An arginine sat near the middle of the binding site on the target, a DUF1844 domain-containing protein from Chloroflexota, placing a positive charge among the leucines of a mostly helical surface. A 78-residue minibinder met this surface with two helices and the loop between them. All structures and binding effects described here were computed, and none was measured in a laboratory.

Target sequence: MSEETSNGIISEDQAVELLALFVSSAQLLMHEPAHYGPLRLLTATERLSAMMLEKATEETRPFLELAIERIPQMHVQMSDVPAYKAGLEELNAAIGDCLVRRAGLEEGASQ

Starting binder: SEREEKLKRLWSRFNYFVENPRENSTPEIVLQSAVLDAIYIGVRVSRDVLKEMREIAEKKFGEKVSEEAFEKFVKLVQ

Co-folded model of the target and the binder:
Amino acid sequence: MSEETSNGIISEDQAVELLALFVSSAQLLMHEPAHYGPLRLLTATERLSAMMLEKATEETRPFLELAIERIPQMHVQMSDVPAYKAGLEELNAAIGDCLVRRAGLEEGASQ
Amino acid sequence: SEREEKLKRLWSRFNYFVENPRENSTPEIVLQSAVLDAIYIGVRVSRDVLKEMREIAEKKFGEKVSEEAFEKFVKLVQ
Repeated sequence: MSEETSNGIISEDQAVELLALFVSSAQLLMHEPAHYGPLRLLTATERLSAMMLEKATEETRPFLELAIERIPQMHVQMSDVPAYKAGLEELNAAIGDCLVRRAGLEEGASQ
Repeated sequence: SEREEKLKRLWSRFNYFVENPRENSTPEIVLQSAVLDAIYIGVRVSRDVLKEMREIAEKKFGEKVSEEAFEKFVKLVQ
């Protein structure tokens, strides 16, 4: 086995798919309604979460599962702004909890 | 069905864009936006559906999408 074999959490093919989404989104957002900004960022979040799920640690997995389930639901009726904002608050709280859990692991090791 | 739900999401996004355009939006951009949505939602779109979207967008913005651009979009979502 060569050292060229990736041990990353996602493959190069998956990463290129995300790069294509980011670049295409950046171009289109110059001409799309403001609501599309969150929409395209959450689409990327959902896709990255799905890509990461197989190798995710237990500290990260709860956020990934939430994103995969919740983001499609939010985008079924994107015109319901109050519901969309509530979904954003839920995701933001969950990623915050995820970051705290991950930071606790780093600090726990130093204790 | 899963396909029906994905197609509903695509149409909801398309209709939202048509109803809330930016000053520099064009019918080609609206179709390109729908194509990107279809790709990342993961739904295949028939030529007839994309033609319907084209007609709505052209009527809304008062300009045409070139046949070259339209054929390119069709190939991307089949």

Each variant was compared with the baseline, the best design up to that point.

## Variant 1: Y40Q

Y40, on binder helix 2, lay against target E17, L21 and R47 and hydrogen-bonded to the backbone of E17 and L21. With Y40Q, predicted binding was weaker. The glutamine still touched target L21 and formed hydrogen bonds to S25, R40 and R47, but these apparently did not offset the loss of the ring and of hydrogen bonds from the binder's loop.

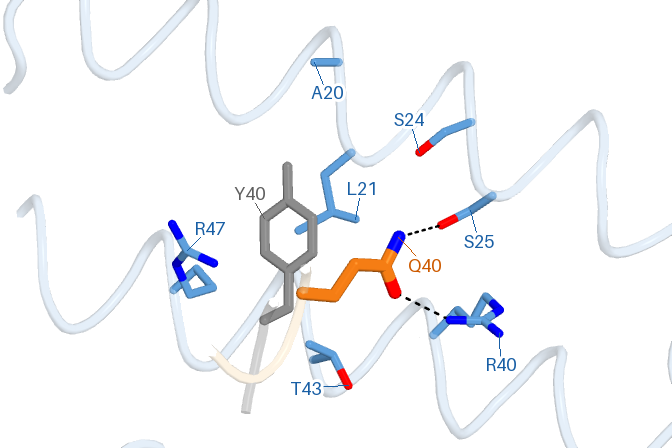
Y40Q beside target L21, S25, R40 and R47, with the old side chain gray, the new one orange and target residues blue. These views use one predicted model apiece and draw its polar contacts as dashes; a bond that most other predictions lack is treated as absent in the text.

## Variant 2: D37E

D37E lengthened the helix 2 aspartate that formed a salt bridge with the target's central arginine, R40. The change was predicted to destabilize the complex greatly, and no reliable binding pose emerged. Since the charge was preserved, the reach of the carboxylate probably mattered.

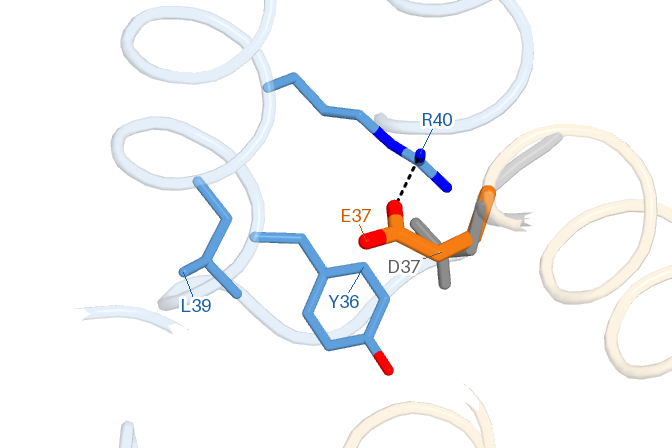
D37E with target Y36, L39 and R40.

## Variant 3: R22F

In the binder's loop, R22 hydrogen-bonded to the backbone of target L29 and E32 and rested on H31, E32 and P33. R22F was predicted to be strongly deleterious. The binder could not be placed with confidence, perhaps because a phenyl ring cannot donate hydrogen bonds to backbone carbonyls.

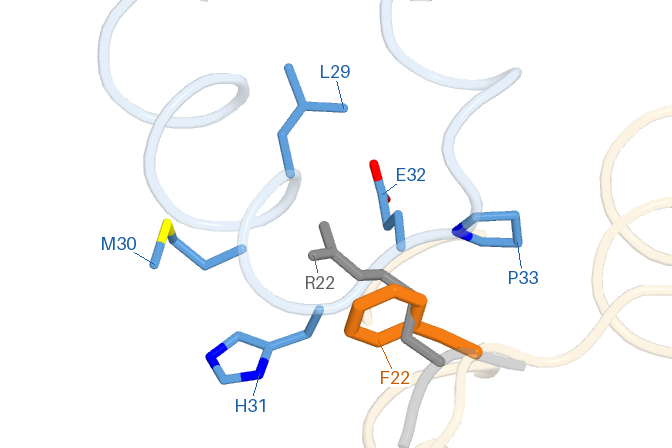
R22F beside target L29 through P33.

## Variant 4: R13Q and F14P

R13Q and F14P changed neighbors on binder helix 1. R13 had touched target L39 and M78, with a hydrogen bond to H75 and a backbone hydrogen bond to Y36, which binder F14 only grazed. Predicted binding was far weaker, and the pose was uncertain. Proline may have disrupted the helix, although this variant alone could not separate the changes.

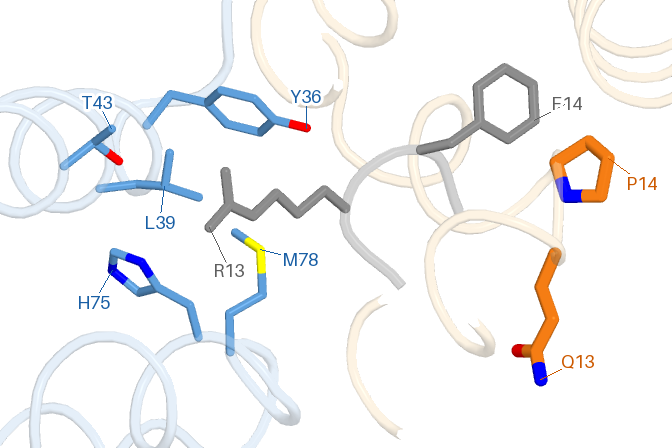
R13Q and F14P laid onto the earlier design's pose, near target Y36, L39, H75 and M78.

## Variant 5: R22Q and Y40M

R22Q and Y40M replaced side chains that hydrogen-bonded to the target backbone, the first at L29 and E32, the second at E17 and L21. The pair was predicted to destabilize the complex severely. No dependable pose remained to show whether one change or both were responsible.

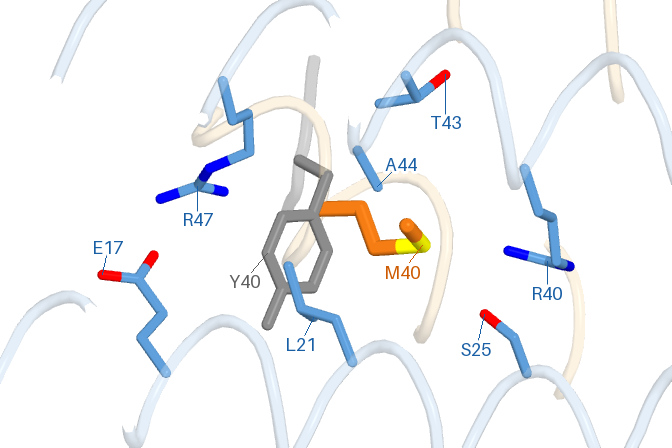
Y40M among target E17, L21, R40 and R47.

## Variant 6: R22V

R22V put a small, branched side chain where arginine had reached the backbone of target L29 and E32. Predicted binding was weaker. Valine still packed against target H31, E32 and P33 but made no hydrogen bonds, and binder N24 and S25 lost theirs to the target backbone. The arginine seemed to help seat the whole loop.

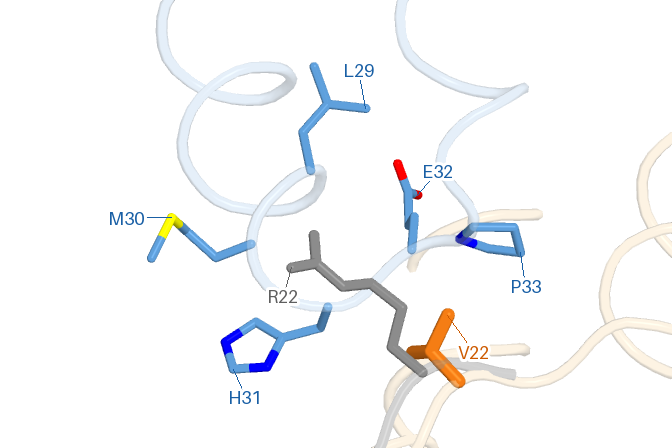
R22V with target L29, H31, E32 and P33.

## Variant 7: Q32F and L36R

Q32F and L36R altered binder helix 2, where Q32 touched target L28, and L36 nestled among target L21, S24, L28 and R40. Together they were predicted to be deleterious. Both new residues touched target L28, and the arginine hydrogen-bonded to S24, but the leucine's packing against L21 and R40 was gone. A positive charge may have been ill suited to this partly nonpolar patch near target R40, though neither change was tested alone.

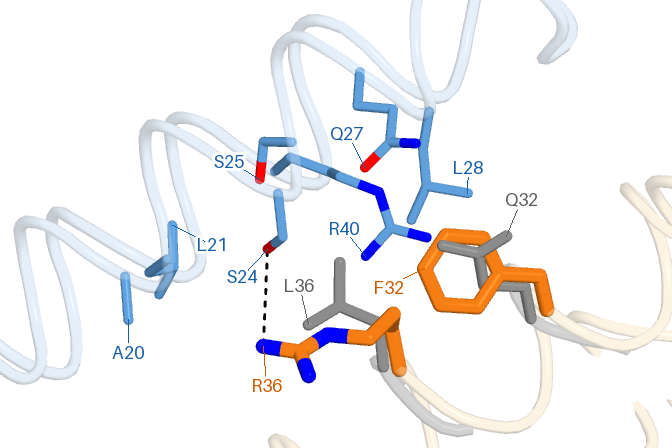
L36R and Q32F near target L21, S24, L28 and R40.

## Variant 8: R13Q

R13Q was made by itself, replacing the arginine that contacted target Y36, L39, H75 and M78. It was predicted to stabilize the complex and entered the baseline. Glutamine kept the backbone hydrogen bond to target Y36 and packed against L39 and H75. Nearby, binder K8 reached target V76, and binder R9 gained a salt bridge to target E46 and a hydrogen bond to H75. The smaller, neutral residue may have let helix 1 settle more favorably. The result also pointed to proline as the likely problem in variant 4.

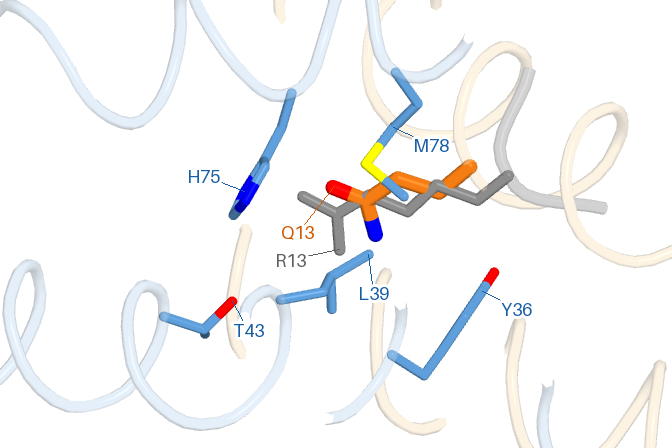
R13Q with target Y36, L39, H75 and M78.

## Variant 9: F17K and Y40I

F17K removed a helix 1 ring that lay against target E32, P33 and Y36, while Y40I removed the ring beside target E17 and L21. Predicted binding was much weaker, with no trustworthy pose. Lost aromatic packing was a plausible cause, but the cost could not be assigned to either position.

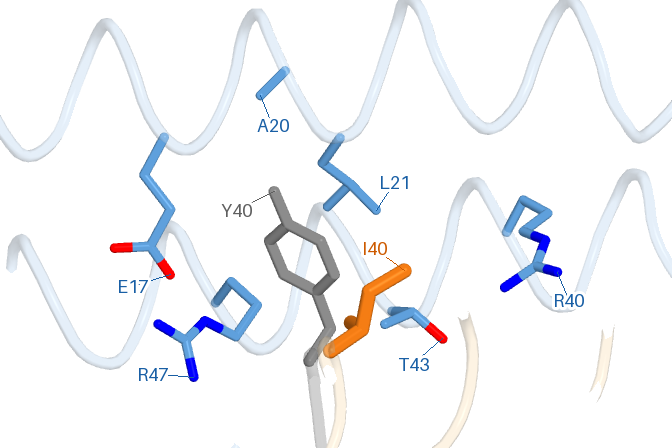
Y40I beside target E17, L21 and R47.

## Variant 10: Q32E and Y40L

Q32E introduced an acid where glutamine touched target L28, and Y40L replaced the tyrosine at target E17 and L21. The combination was predicted to be highly deleterious. Glutamate stayed on target L28, while leucine touched L21 and T43 without the former hydrogen bonds. Binder L36 also lost target L21, suggesting that the pair loosened the fit of helix 2.

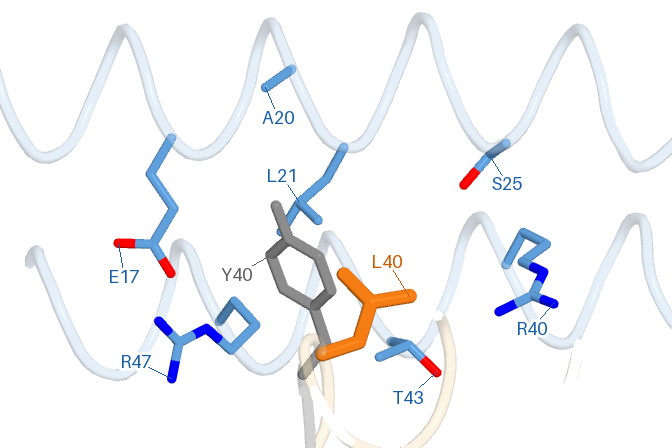
Y40L with target E17, L21 and T43.

## Variant 11: S12A and N20H

S12A changed a helix 1 serine that touched target V76 and hydrogen-bonded to the backbone of H75 and V76. N20H changed a loop residue that just brushed target P33. Predicted binding was stronger, and both changes joined R13Q in the baseline. Alanine kept the packing on target V76 but lost the hydrogen bonds, and histidine remained at the fringe of P33. The contacts did not explain the gain, though alanine's preference for helices may have contributed.

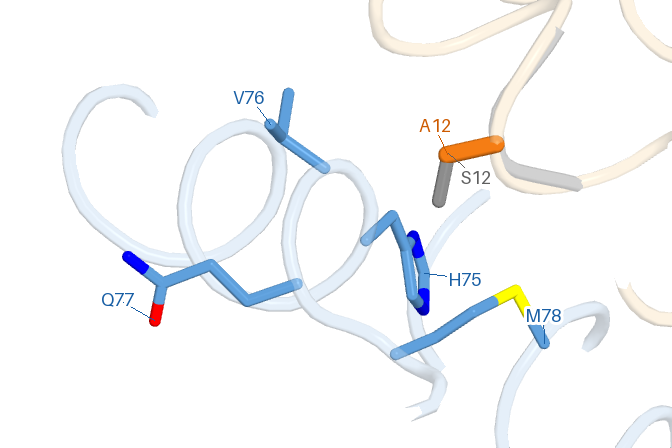
S12A beside target H75 through M78.

## Variant 12: Y40Q

Y40Q was repeated on the updated baseline, where the tyrosine still contacted target E17 and L21 but no longer R47. This time it was predicted to be roughly neutral, and the baseline kept tyrosine. Glutamine again touched target L21 and hydrogen-bonded to S25 and R40. Binder S33 regained a hydrogen bond to target R40, while the loop lost some of its own. Polar contacts could apparently compensate for the ring in one background but not in another.

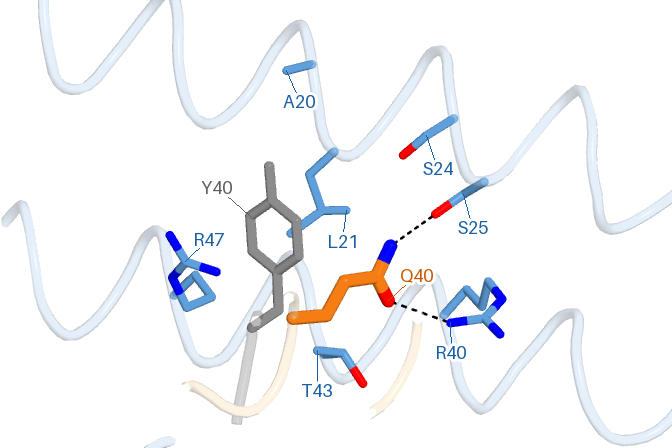
Y40Q among target L21, S25 and R40.

## Variant 13: Q32R

Q32R lengthened the side chain resting on target L28 and gave it a positive charge. Predicted binding was essentially unchanged, and the change was not retained. Arginine preserved the packing and added a hydrogen bond to target Q27, which may have been worth little in competition with water.

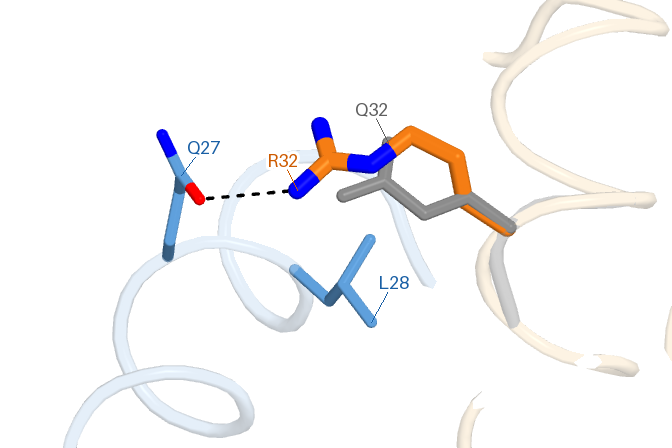
Q32R with target Q27 and L28.

## Variant 14: F17Y and D37H

F17Y added a hydroxyl to the ring on target E32, P33 and Y36, and D37H replaced the partner of target R40. These changes were predicted to destabilize the complex greatly. Tyrosine kept the ring's contacts and hydrogen-bonded to the backbone of target H31, whereas histidine touched L39 and made no salt bridge. Given the sensitivity seen with D37E, the missing ion pair was the likelier cause, although F17Y was never isolated.

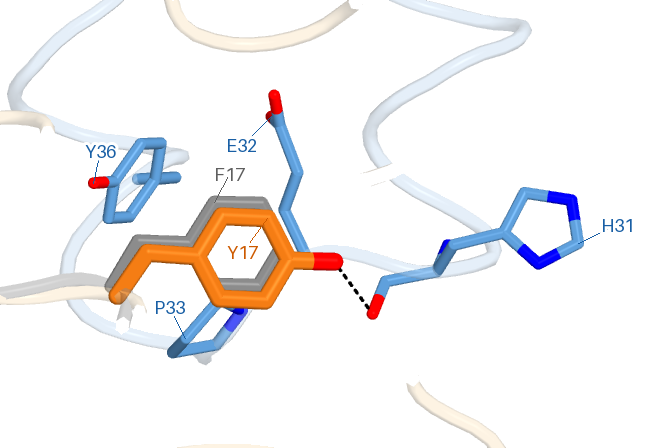
F17Y near target H31, E32, P33 and Y36.

## Variant 15: R9L

Binder R9 formed a salt bridge with target E46, hydrogen-bonded to H75 and lay across P72, H75 and V76. With R9L, predicted binding was far weaker. Leucine kept those packing partners but lost the polar bonds, and binder K8 and Q13 also lost contacts. The arginine's charged tip probably anchored this part of helix 1.

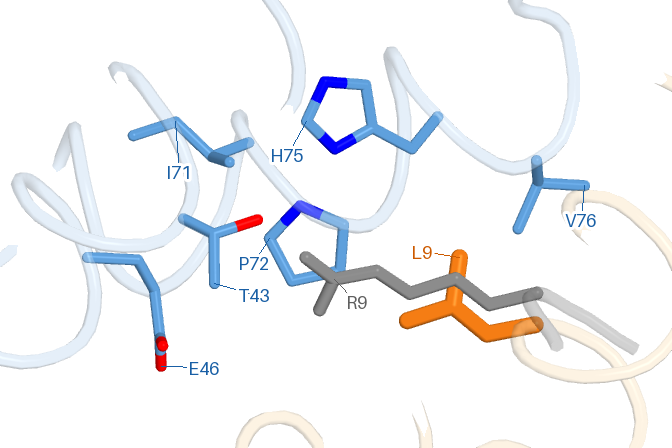
R9L with target E46, P72, H75 and V76.

## Variant 16: A12I and Y40K

A12I enlarged the residue on target V76, and Y40K replaced the tyrosine at target E17 and L21. The variant was predicted to be strongly deleterious. Isoleucine additionally reached target M78, but its helix 1 neighbors lost contacts. Lysine touched target L21 and T43 and formed hydrogen bonds with S25 and R47, yet came close to the positive R40. Crowding, charge repulsion or both could have been responsible.

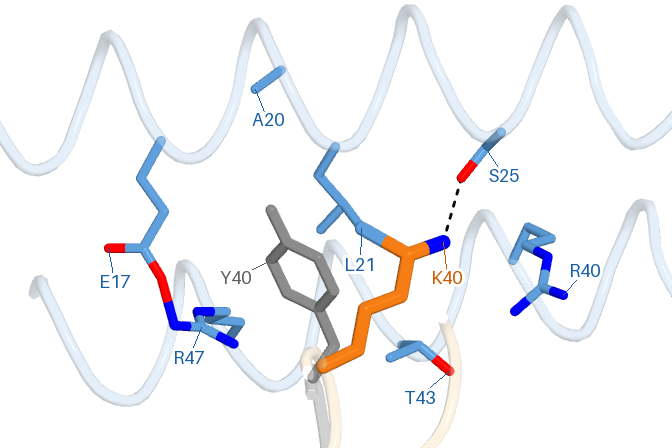
Y40K among target L21, S25, R40, T43 and R47.

## Variant 17: Q32L and S33H

Q32L and S33H changed adjacent helix 2 residues, the glutamine touching target L28 and the serine hydrogen-bonded to target E32. Predicted binding was much weaker, and no convincing pose was found. Because binder position 32 had tolerated arginine, the bulk of histidine in place of serine was the more likely, though unproven, cause.

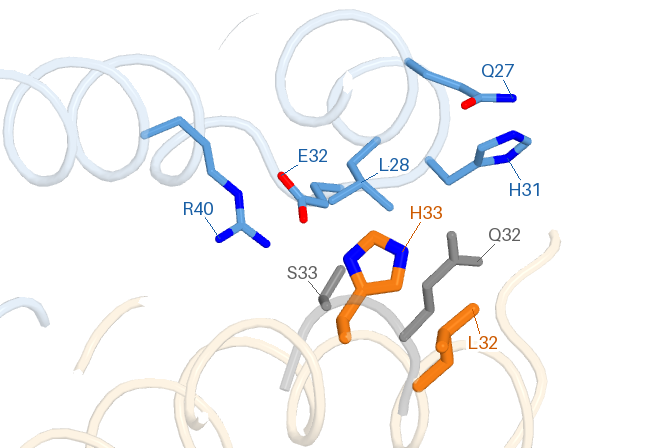
S33H and Q32L near target L28, E32 and R40.

## Variant 18: H20L and R22Q

H20L and R22Q altered the binder's loop, where histidine skimmed target P33 and arginine held the backbone of target L29 and E32. The pair was predicted to destabilize the complex severely. Both new side chains packed against target P33, and the arginine's hydrogen bonds disappeared. That loss fitted the other replacements of binder R22, although H20L may have contributed.

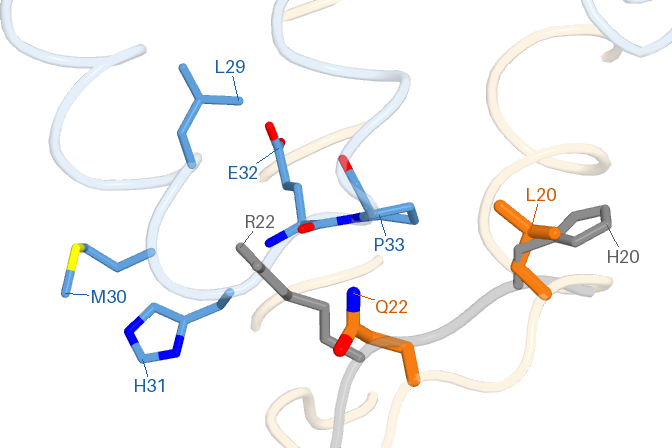
R22Q and H20L beside target L29 through P33.

## What the predictions favored

The best design was variant 11, which carried S12A, R13Q and N20H. Its interface was modelled with confidence, and its predicted binding was far stronger than that of the starting binder.

Final binder: SEREEKLKRLWAQFNYFVEHPRENSTPEIVLQSAVLDAIYIGVRVSRDVLKEMREIAEKKFGEKVSEEAFEKFVKLVQ

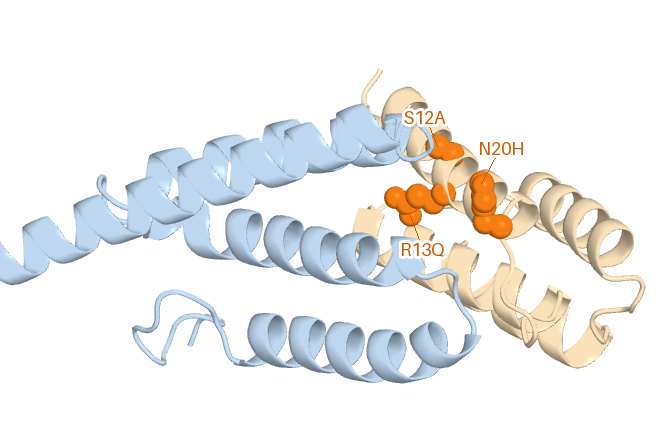
The final complex, with the target pale blue, the binder pale orange and the side chains that differ from the start as orange spheres.

The predictions favored a binder with well-placed charges: arginine at position 9 for target E46, arginine at 22 for the backbone of target L29 and E32, and aspartate at 37 for target R40. Helix 1 did best with neutral glutamine at 13 and a small residue at 12, although alanine's benefit could not be separated from that of histidine at 20. The best design also retained aromatic rings at 16 and 17, serine at 33 and leucine at 36, none of them tested singly. Tyrosine was the most dependable choice at 40, matched by glutamine in one background, while position 32 accepted either glutamine or arginine.

The predictions disfavored nonpolar replacements for binder R9 or R22 and even a slightly longer acid at 37. Paired changes suggested, less firmly, avoiding proline in helix 1, bulk at binder positions 12 and 33, and positive charge near target R40.